Biochemist: The target is the twitching motility protein PilT from Eubacteriales: MIRIILDKEGTGKTKRLIEQANRAALEDGGDIVYIDDNKHHMYELNYKIRFIDTSDFVINDFCVFHGFICGIISENFDISQIYIDDIFKIVKDTMDSFDNFLKDIDDLSKRFNITFTLTLNGDPNTAPEFLKKYVLI

The starting minibinder is: MKKLSKLTRKELYEMFKFVYKKVKKKYGNHEPMKDFLKLQKKYLKEIKNAKIVAPEVVAFAMGVIAFALTHDQEVMDKYKKVQ

In silico complex, binder last:
């Protein structure tokens, strides 16, 4: 399942993401991964959550990020949830490429039984049509 | 590690092959991984043999290597050797 927190910048999306990740760490029996492009929020997360900072690598293509996520999954069979804060801050790519990326991680979600939750800056009233097939929260 | 995009095709192949073999050795018997390893093997063959490698295959391989570099010292040591 792919869940997207879509709202305008500065509306508390990161706080919502962290709260959901921390709840998952207490309630979910699998391993929880949280991906960000910096360490600012690392200490707000439950210590059981695997924090991954992407800042050492320039990710300028959603295909690179797809491979990065596949690498994560290939080394831990027990992952049940992956949280991604501010997807376009992590990946400097286009909205068209994002549609394809969502299809790629939806396949991973179904294959490995992983729930992805990500934050996206935008106006929820004018969300691109391709986002409507995912769970907008 | 700002230099993955500067790897030659040969260097990319050697790095992706190295990571593929490590994953296969550790996790090759895990059922969900079998299909994933088949995909990686397919891409590894493309990087080695195709006249023109699809850009998305190159990008995917760089992503797999990038994650391995965050935590695997043997991959880091190989990366220094290949360059």
């Amino acid at each position: 399942m792919i869940r997207i927190i879509l709202d305008k910048e500065g509306t508390g999306k990161t706080k919502r993401l962290i709260e959901q990740a921390n709840r998952a760490a207490l309630e979910d029996g699998g391993d929880i991964v949280y991906i960000d492009d910096n360490k600012h929020h690392m200490y707000e997360l439950n210590y059981k959550i695997r924090f991954i900072d992407t800042s050492d690598f320039v990710i300028n293509d959603f295909c690179v990020f797809h491979g990065f996520i596949c690498g994560i999954i290939s080394e831990n069979f027990d992952i049940s949830q992956i949280y991604i804060d501010d997807i376009f801050k992590i990946v400097k790519d286009t909205m068209d490429s994002f549609d394809n990326f969502l299809k790629d991680i939806d396949d991973l979600s179904k294959r490995f039984n992983i729930t992805f939750t990500l934050t996206l800056n935008g106006d929820p009233n004018t969300a691109p049509e391709f986002l409507k097939k995912y769970v907008l929260i | 590690m700002k230099k993955l995009s500067k790897l030659t095709r040969k260097e990319l192949y050697e790095m992706f092959k190295f990571v593929y073999k490590k994953v296969k050795k550790k996790y090759g018997n895990h059922e969900p991984m079998k299909d994933f390893l088949k995909l990686q093997k397919k891409y590894l063959k493309e990087i080695k043999n195709a006249k023109i490698v699809a850009p998305e295959v190159v990008a995917f391989a760089m992503g797999v290597i990038a994650f391995a570099l965050t935590h695997d010292q043997e991959v880091m040591d190989k990366y220094k050797k290949v360059q």

Every structure and binding outcome here is predicted, not measured.

What does Glu56→Gln in the binder's third helix do?

Structural biologist: It scores level with the parent, the best design so far, which stays in place. Both side chains rest against the target's Cys63, so the charge seems dispensable.

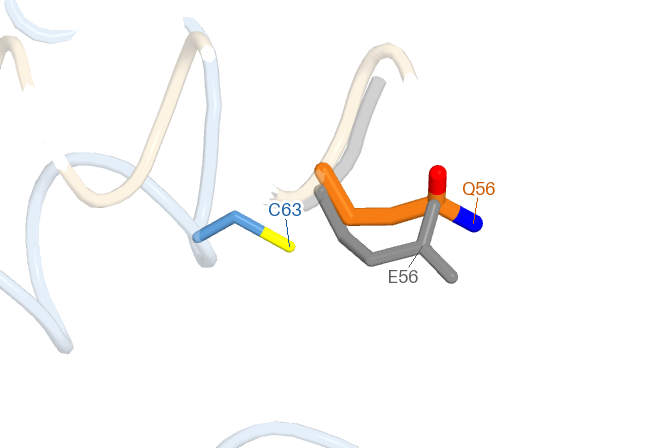
Glu56→Gln beside target Cys63, with the old side chain gray, the new one orange and target residues blue. Dashes in these pictures mark polar contacts in a single prediction; only those that persist from model to model count as bonds in the text.

Biochemist: And Ala59→His, a turn along that helix?

Structural biologist: The prediction hardly moves, so alanine stays. Histidine keeps the contacts with target Cys63 and Val64 and adds a hydrogen bond to Asp61, but binder His71 loses its bond to target Glu75, perhaps offsetting it.

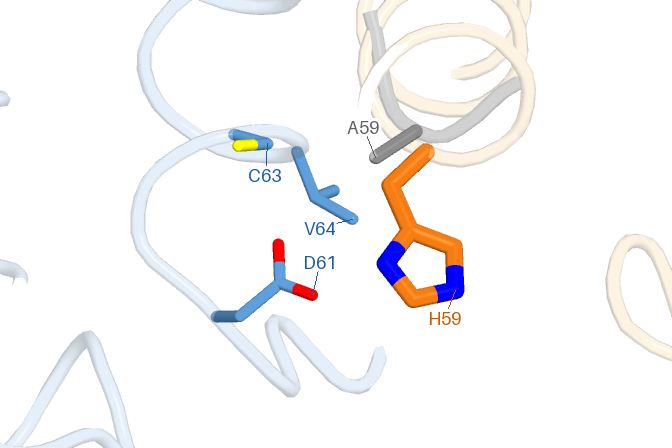
Ala59→His with target Asp61, Cys63 and Val64.

Biochemist: What about Gly63→Tyr, also in helix 3?

Structural biologist: That is a large predicted loss. Glycine just grazes target Val64, Gly67 and Phe68, and with tyrosine the binder cannot be placed reliably. The helices probably lie too close here to admit a ring.

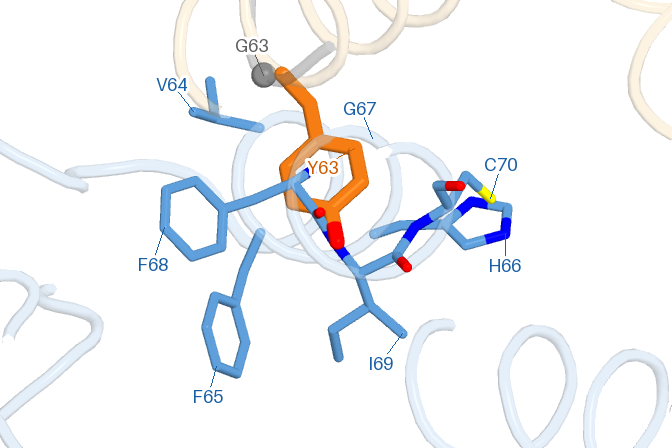
Gly63→Tyr overlaid on the parent's pose, near target Val64, Gly67 and Phe68.

Biochemist: How do Glu56→Met and Val64→Asn fare together?

Structural biologist: The pair is computed to be unfavorable. Methionine only brushes target Cys63, asparagine trades valine's packing against target Gly67 for a hydrogen bond to its backbone, and binder Phe60 leaves target His66. Burying a polar amide may cost more than the bond repays, though either substitution could be responsible.

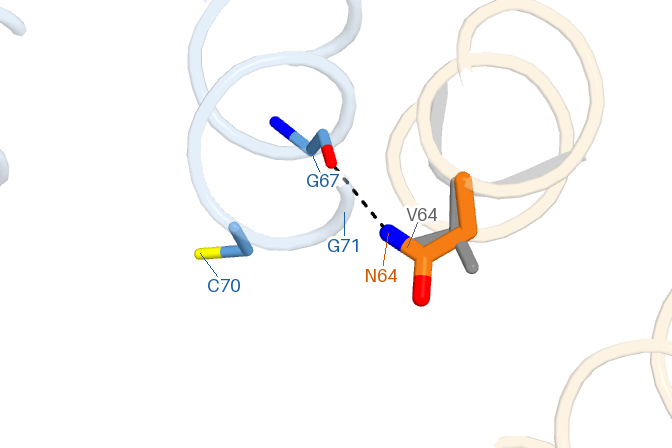
Val64→Asn with target Gly67, Cys70 and Gly71.

Biochemist: And Tyr27→Leu in helix 1, with Gly63→Ala?

Structural biologist: This scores far below the parent, with no dependable pose. Tyrosine lies against target Ser74, Glu75 and Phe77 and hydrogen-bonds to the Glu75 backbone, which leucine's side chain cannot do. Alanine may also crowd the interface; this step cannot separate the two.

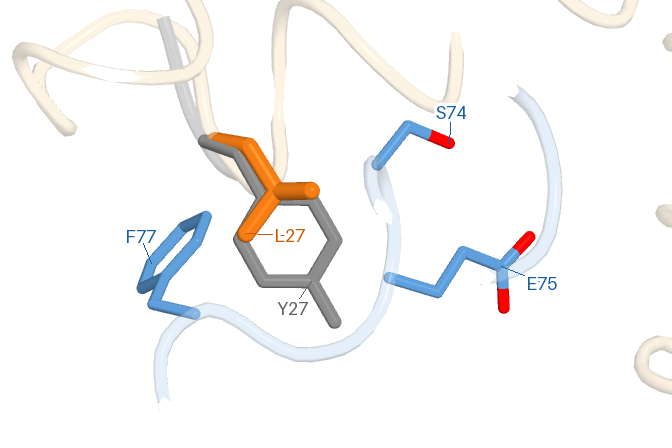
Tyr27→Leu overlaid on the parent's pose, with target Ser74, Glu75 and Phe77.

Biochemist: What comes of Pro32→Phe in helix 2, with Gly63→Val?

Structural biologist: The modelled interaction gets much weaker. The parent's proline touches target Phe112, but the variant's placement is too uncertain to assign contacts. Branched valine in glycine's narrow space is a plausible cause, although phenylalanine may contribute.

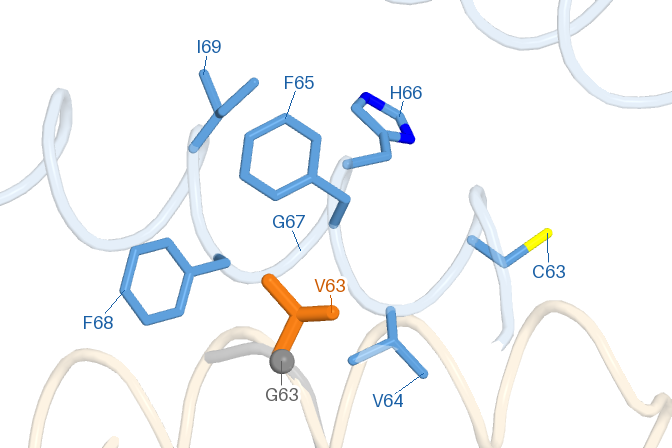
Gly63→Val overlaid on the parent's pose, near target Val64, Gly67 and Phe68.

Biochemist: How about Leu4→Ala in the opening loop, with Ala66→Val in helix 3?

Structural biologist: They are computed to be neutral, and neither is kept. Ala4 settles against target Phe57, which leucine only skims, while Val66 meets target Phe57 and Phe68 as alanine does. Much the same hydrophobic patch stays covered.

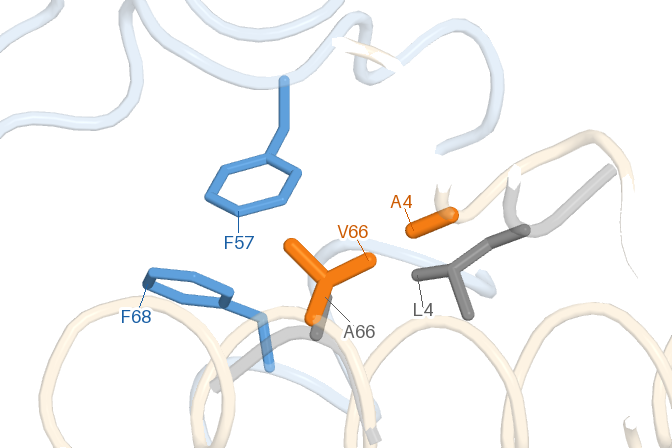
Ala66→Val and Leu4→Ala with target Phe57 and Phe68.

Biochemist: What does Gly63→Leu do alone?

Structural biologist: It brings a large predicted loss and leaves the pose unresolved. Even a flexible hydrophobic side chain apparently finds no room opposite target Gly67.

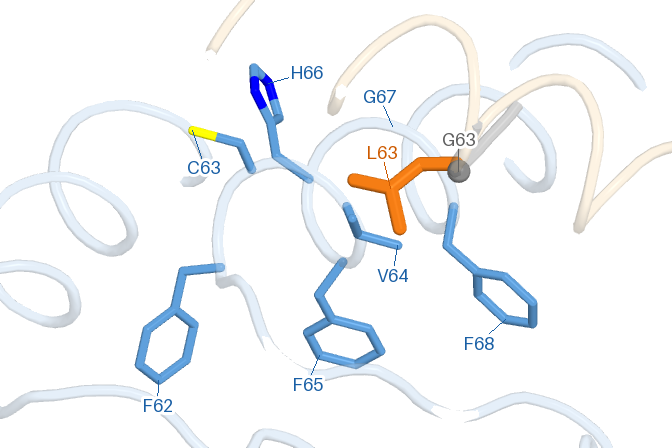
Gly63→Leu overlaid on the parent's pose, near target Cys63, Val64, Gly67 and Phe68.

Biochemist: And Phe60→Ser in helix 3?

Structural biologist: It scores below the parent. The ring lies across target His66, Gly67 and Cys70, whereas serine yields no trustworthy placement. A small polar group presumably leaves that surface uncovered.

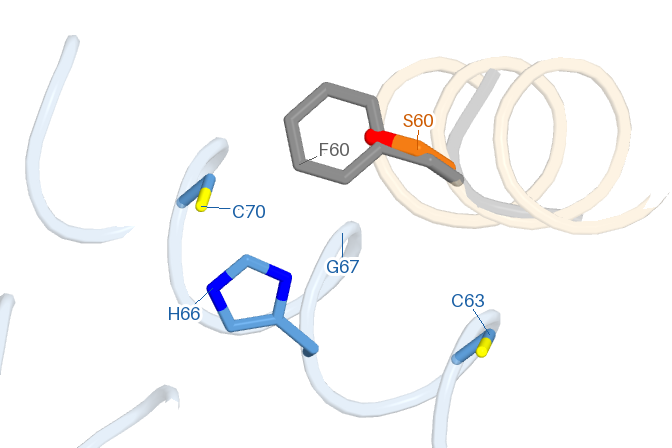
Phe60→Ser with target Cys63, His66, Gly67 and Cys70.

Biochemist: What about Ala59→Ser with Phe60→Leu?

Structural biologist: The pair roughly ties with the parent and is set aside. Serine retains alanine's contacts and hydrogen-bonds to target Asp61, leucine only grazes target Cys63, His66 and Gly67, and binder Phe67 reaches target Ile52. Leucine may preserve enough hydrophobic bulk, or the new contacts may compensate.

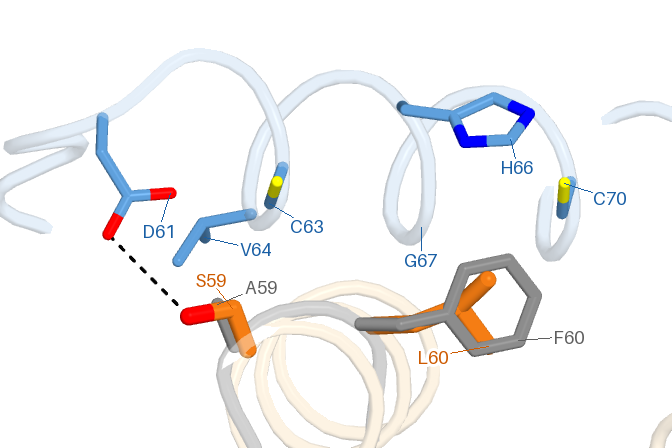
Ala59→Ser and Phe60→Leu with target Asp61, Cys63, His66 and Gly67.

Biochemist: And Met1→Tyr, at the binder's amino terminus?

Structural biologist: There is no real predicted change, so methionine remains. Neither residue holds a lasting contact with the target. Elsewhere, binder Phe67 picks up target Ile52 while binder Ala59 loses target Val64.

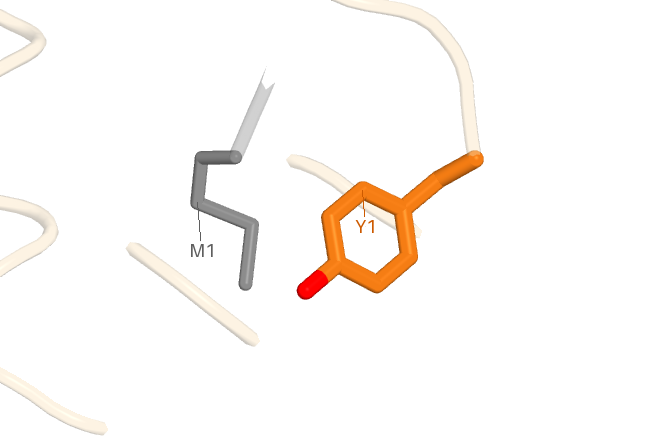
Met1→Tyr with the parent overlaid on the new pose and no target residue near enough to draw.

Biochemist: How does Phe36→Tyr in helix 2 fare?

Structural biologist: It scores about even, and the parent stands. Either ring sits against target Cys70 and Ser74, and the hydroxyl finds no evident partner. Binder Phe67 also meets target Arg50, without apparent benefit.

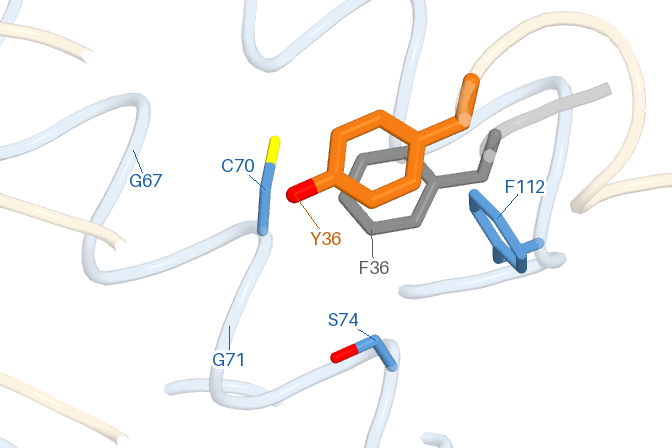
Phe36→Tyr near target Cys70, Ser74 and Phe112.

Biochemist: What about Ala59→Tyr?

Structural biologist: That is a predicted gain, and the variant becomes the parent. Tyrosine keeps target Cys63 and Val64 and extends its packing to Asp61. Histidine reaches the same residues without a gain, so the contacts alone don't explain it; the larger ring may cover them better.

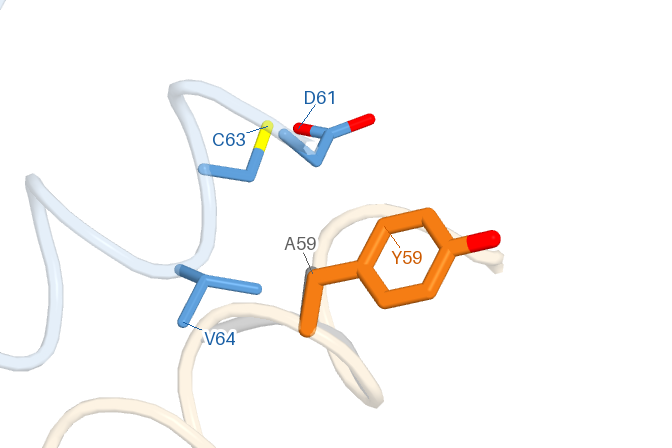
Ala59→Tyr with target Asp61, Cys63 and Val64.

Biochemist: And Asp35→Pro in helix 2?

Structural biologist: The modelled interaction gets weaker. A salt bridge to target Arg111 gives way to simple packing, although binder His71 gains contact with target Glu75. Losing the charge probably matters, and proline may also strain the helix.

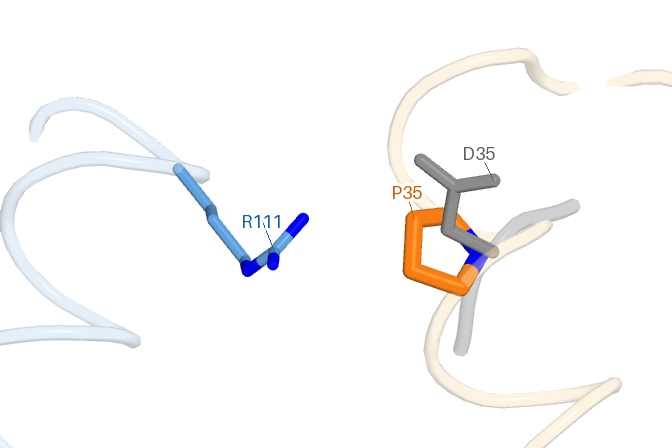
Asp35→Pro beside target Arg111.

Biochemist: What does Gly63→Phe do in this parent?

Structural biologist: It is computed to be strongly unfavorable. Glycine's light contact with target Val64, Gly67 and Phe68 is replaced by an undetermined pose, again suggesting a lack of space.

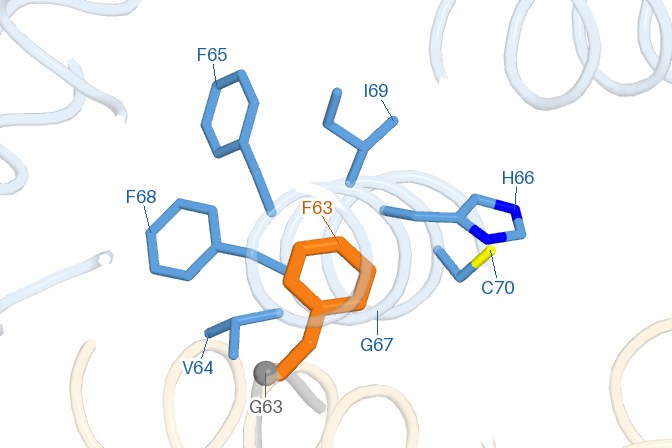
Gly63→Phe overlaid on the parent's pose, near target Val64, Gly67 and Phe68.

Biochemist: How about Val23→Phe in helix 1, with Asp35→Lys?

Structural biologist: Together they score far below the parent. Phenylalanine presses on target Ser74, which valine scarcely reaches, lysine replaces the salt bridge with a positive charge beside target Arg111, and binder Phe60 loses target His66. Repulsion is a likely contributor, but so is the added bulk.

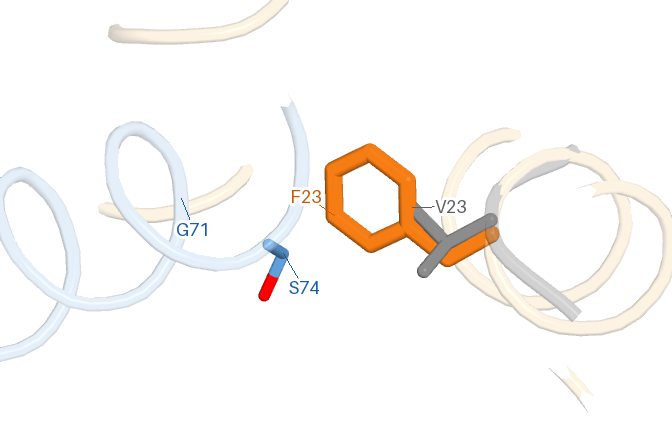
Val23→Phe with target Gly71 and Ser74.

Biochemist: And Phe67→Thr with Thr70→Ser, toward the end of helix 3?

Structural biologist: The modelled interaction gets much stronger, and both carry forward into a new parent. Position 67 keeps target Ile72 and Glu75 but releases Phe68 and Gly71, while position 70 moves from target Phe57 and Phe68 to Arg50.

The binder shifts as well. Its Lys3 now rests on target Asp56, and the backbones of its Leu4 and Ser5 hydrogen-bond to that aspartate. In exchange, binder Tyr27, Pro32 and Tyr59 lose their packing against target Glu75, Phe112 and Asp61, respectively. Smaller side chains may let the binder settle with its opening loop engaged, but neither substitution can be credited alone.

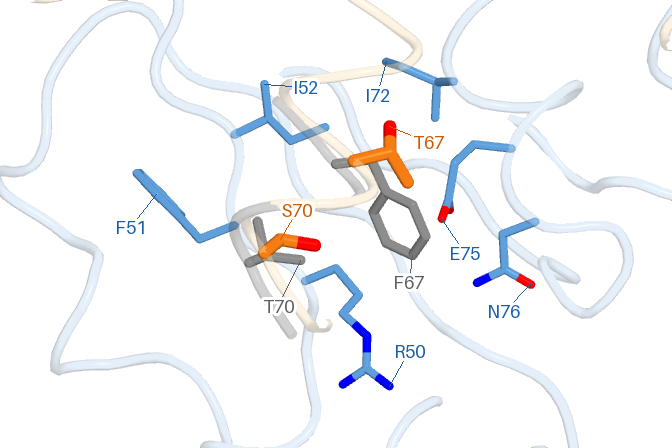
Phe67→Thr and Thr70→Ser with the parent overlaid on the new pose, near target Arg50, Ile72 and Glu75.

Biochemist: What does Ser5→Asn do in that loop?

Structural biologist: It is computed to make little difference, so serine stays. Asparagine still touches target Asp56 and Phe57 and bonds to the Asp56 backbone, but serine's other hydrogen bonds to Asp56 disappear, as does that from binder Leu4. A new salt bridge from binder Lys3 to the same aspartate may compensate.

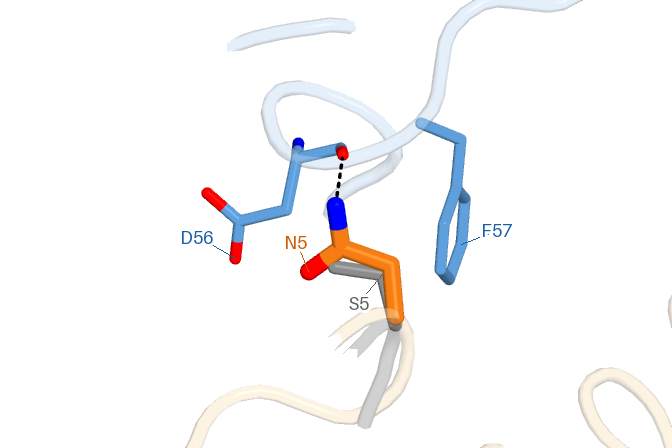
Ser5→Asn with target Asp56 and Phe57.

Biochemist: Which design comes out best overall?

Structural biologist: The one carrying Ala59→Tyr, Phe67→Thr and Thr70→Ser, which scores far above the start and has a confidently predicted interface: MKKLSKLTRKELYEMFKFVYKKVKKKYGNHEPMKDFLKLQKKYLKEIKNAKIVAPEVVYFAMGVIATALSHDQEVMDKYKKVQ

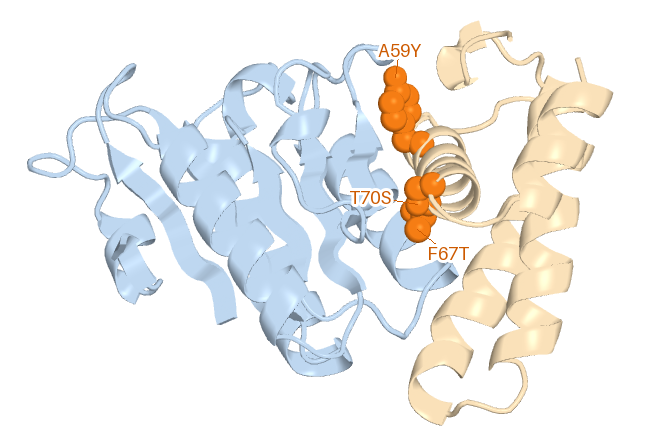
The final complex, with the target pale blue, the binder pale orange and side chains that differ from the start as orange spheres.

Biochemist: So what does this target want from a binder?

Structural biologist: The predictions favor hydrophobic coverage of the target's helix and neighboring loop. In the final pose, binder Tyr59 lies against target Phe57, Ile59, Val64 and Phe68 and bonds to the Val58 backbone. Binder Phe36 and Phe60 cover target Cys70 and Ser74, while binder Tyr27, His30, Pro32 and Met33 gather around target Phe77.

Hydrogen bonds border this packing, running from the binder's opening loop to target Asp56, from its Tyr27 to target Asn76 and Asp78, from its Gln40 to target Ser74 and from its His71 to target Glu75.

For the binder, the predictions favor tyrosine at 59, a sizeable hydrophobic residue at 60, glycine at 63, and the small polar pair of threonine at 67 and serine at 70. They disfavor serine at 60 and every tested variant with a side chain at 63. Aspartate also looks safer at 35 than proline or lysine, although that evidence comes from the earlier pose, where it pairs with target Arg111, and lysine appears only alongside another substitution.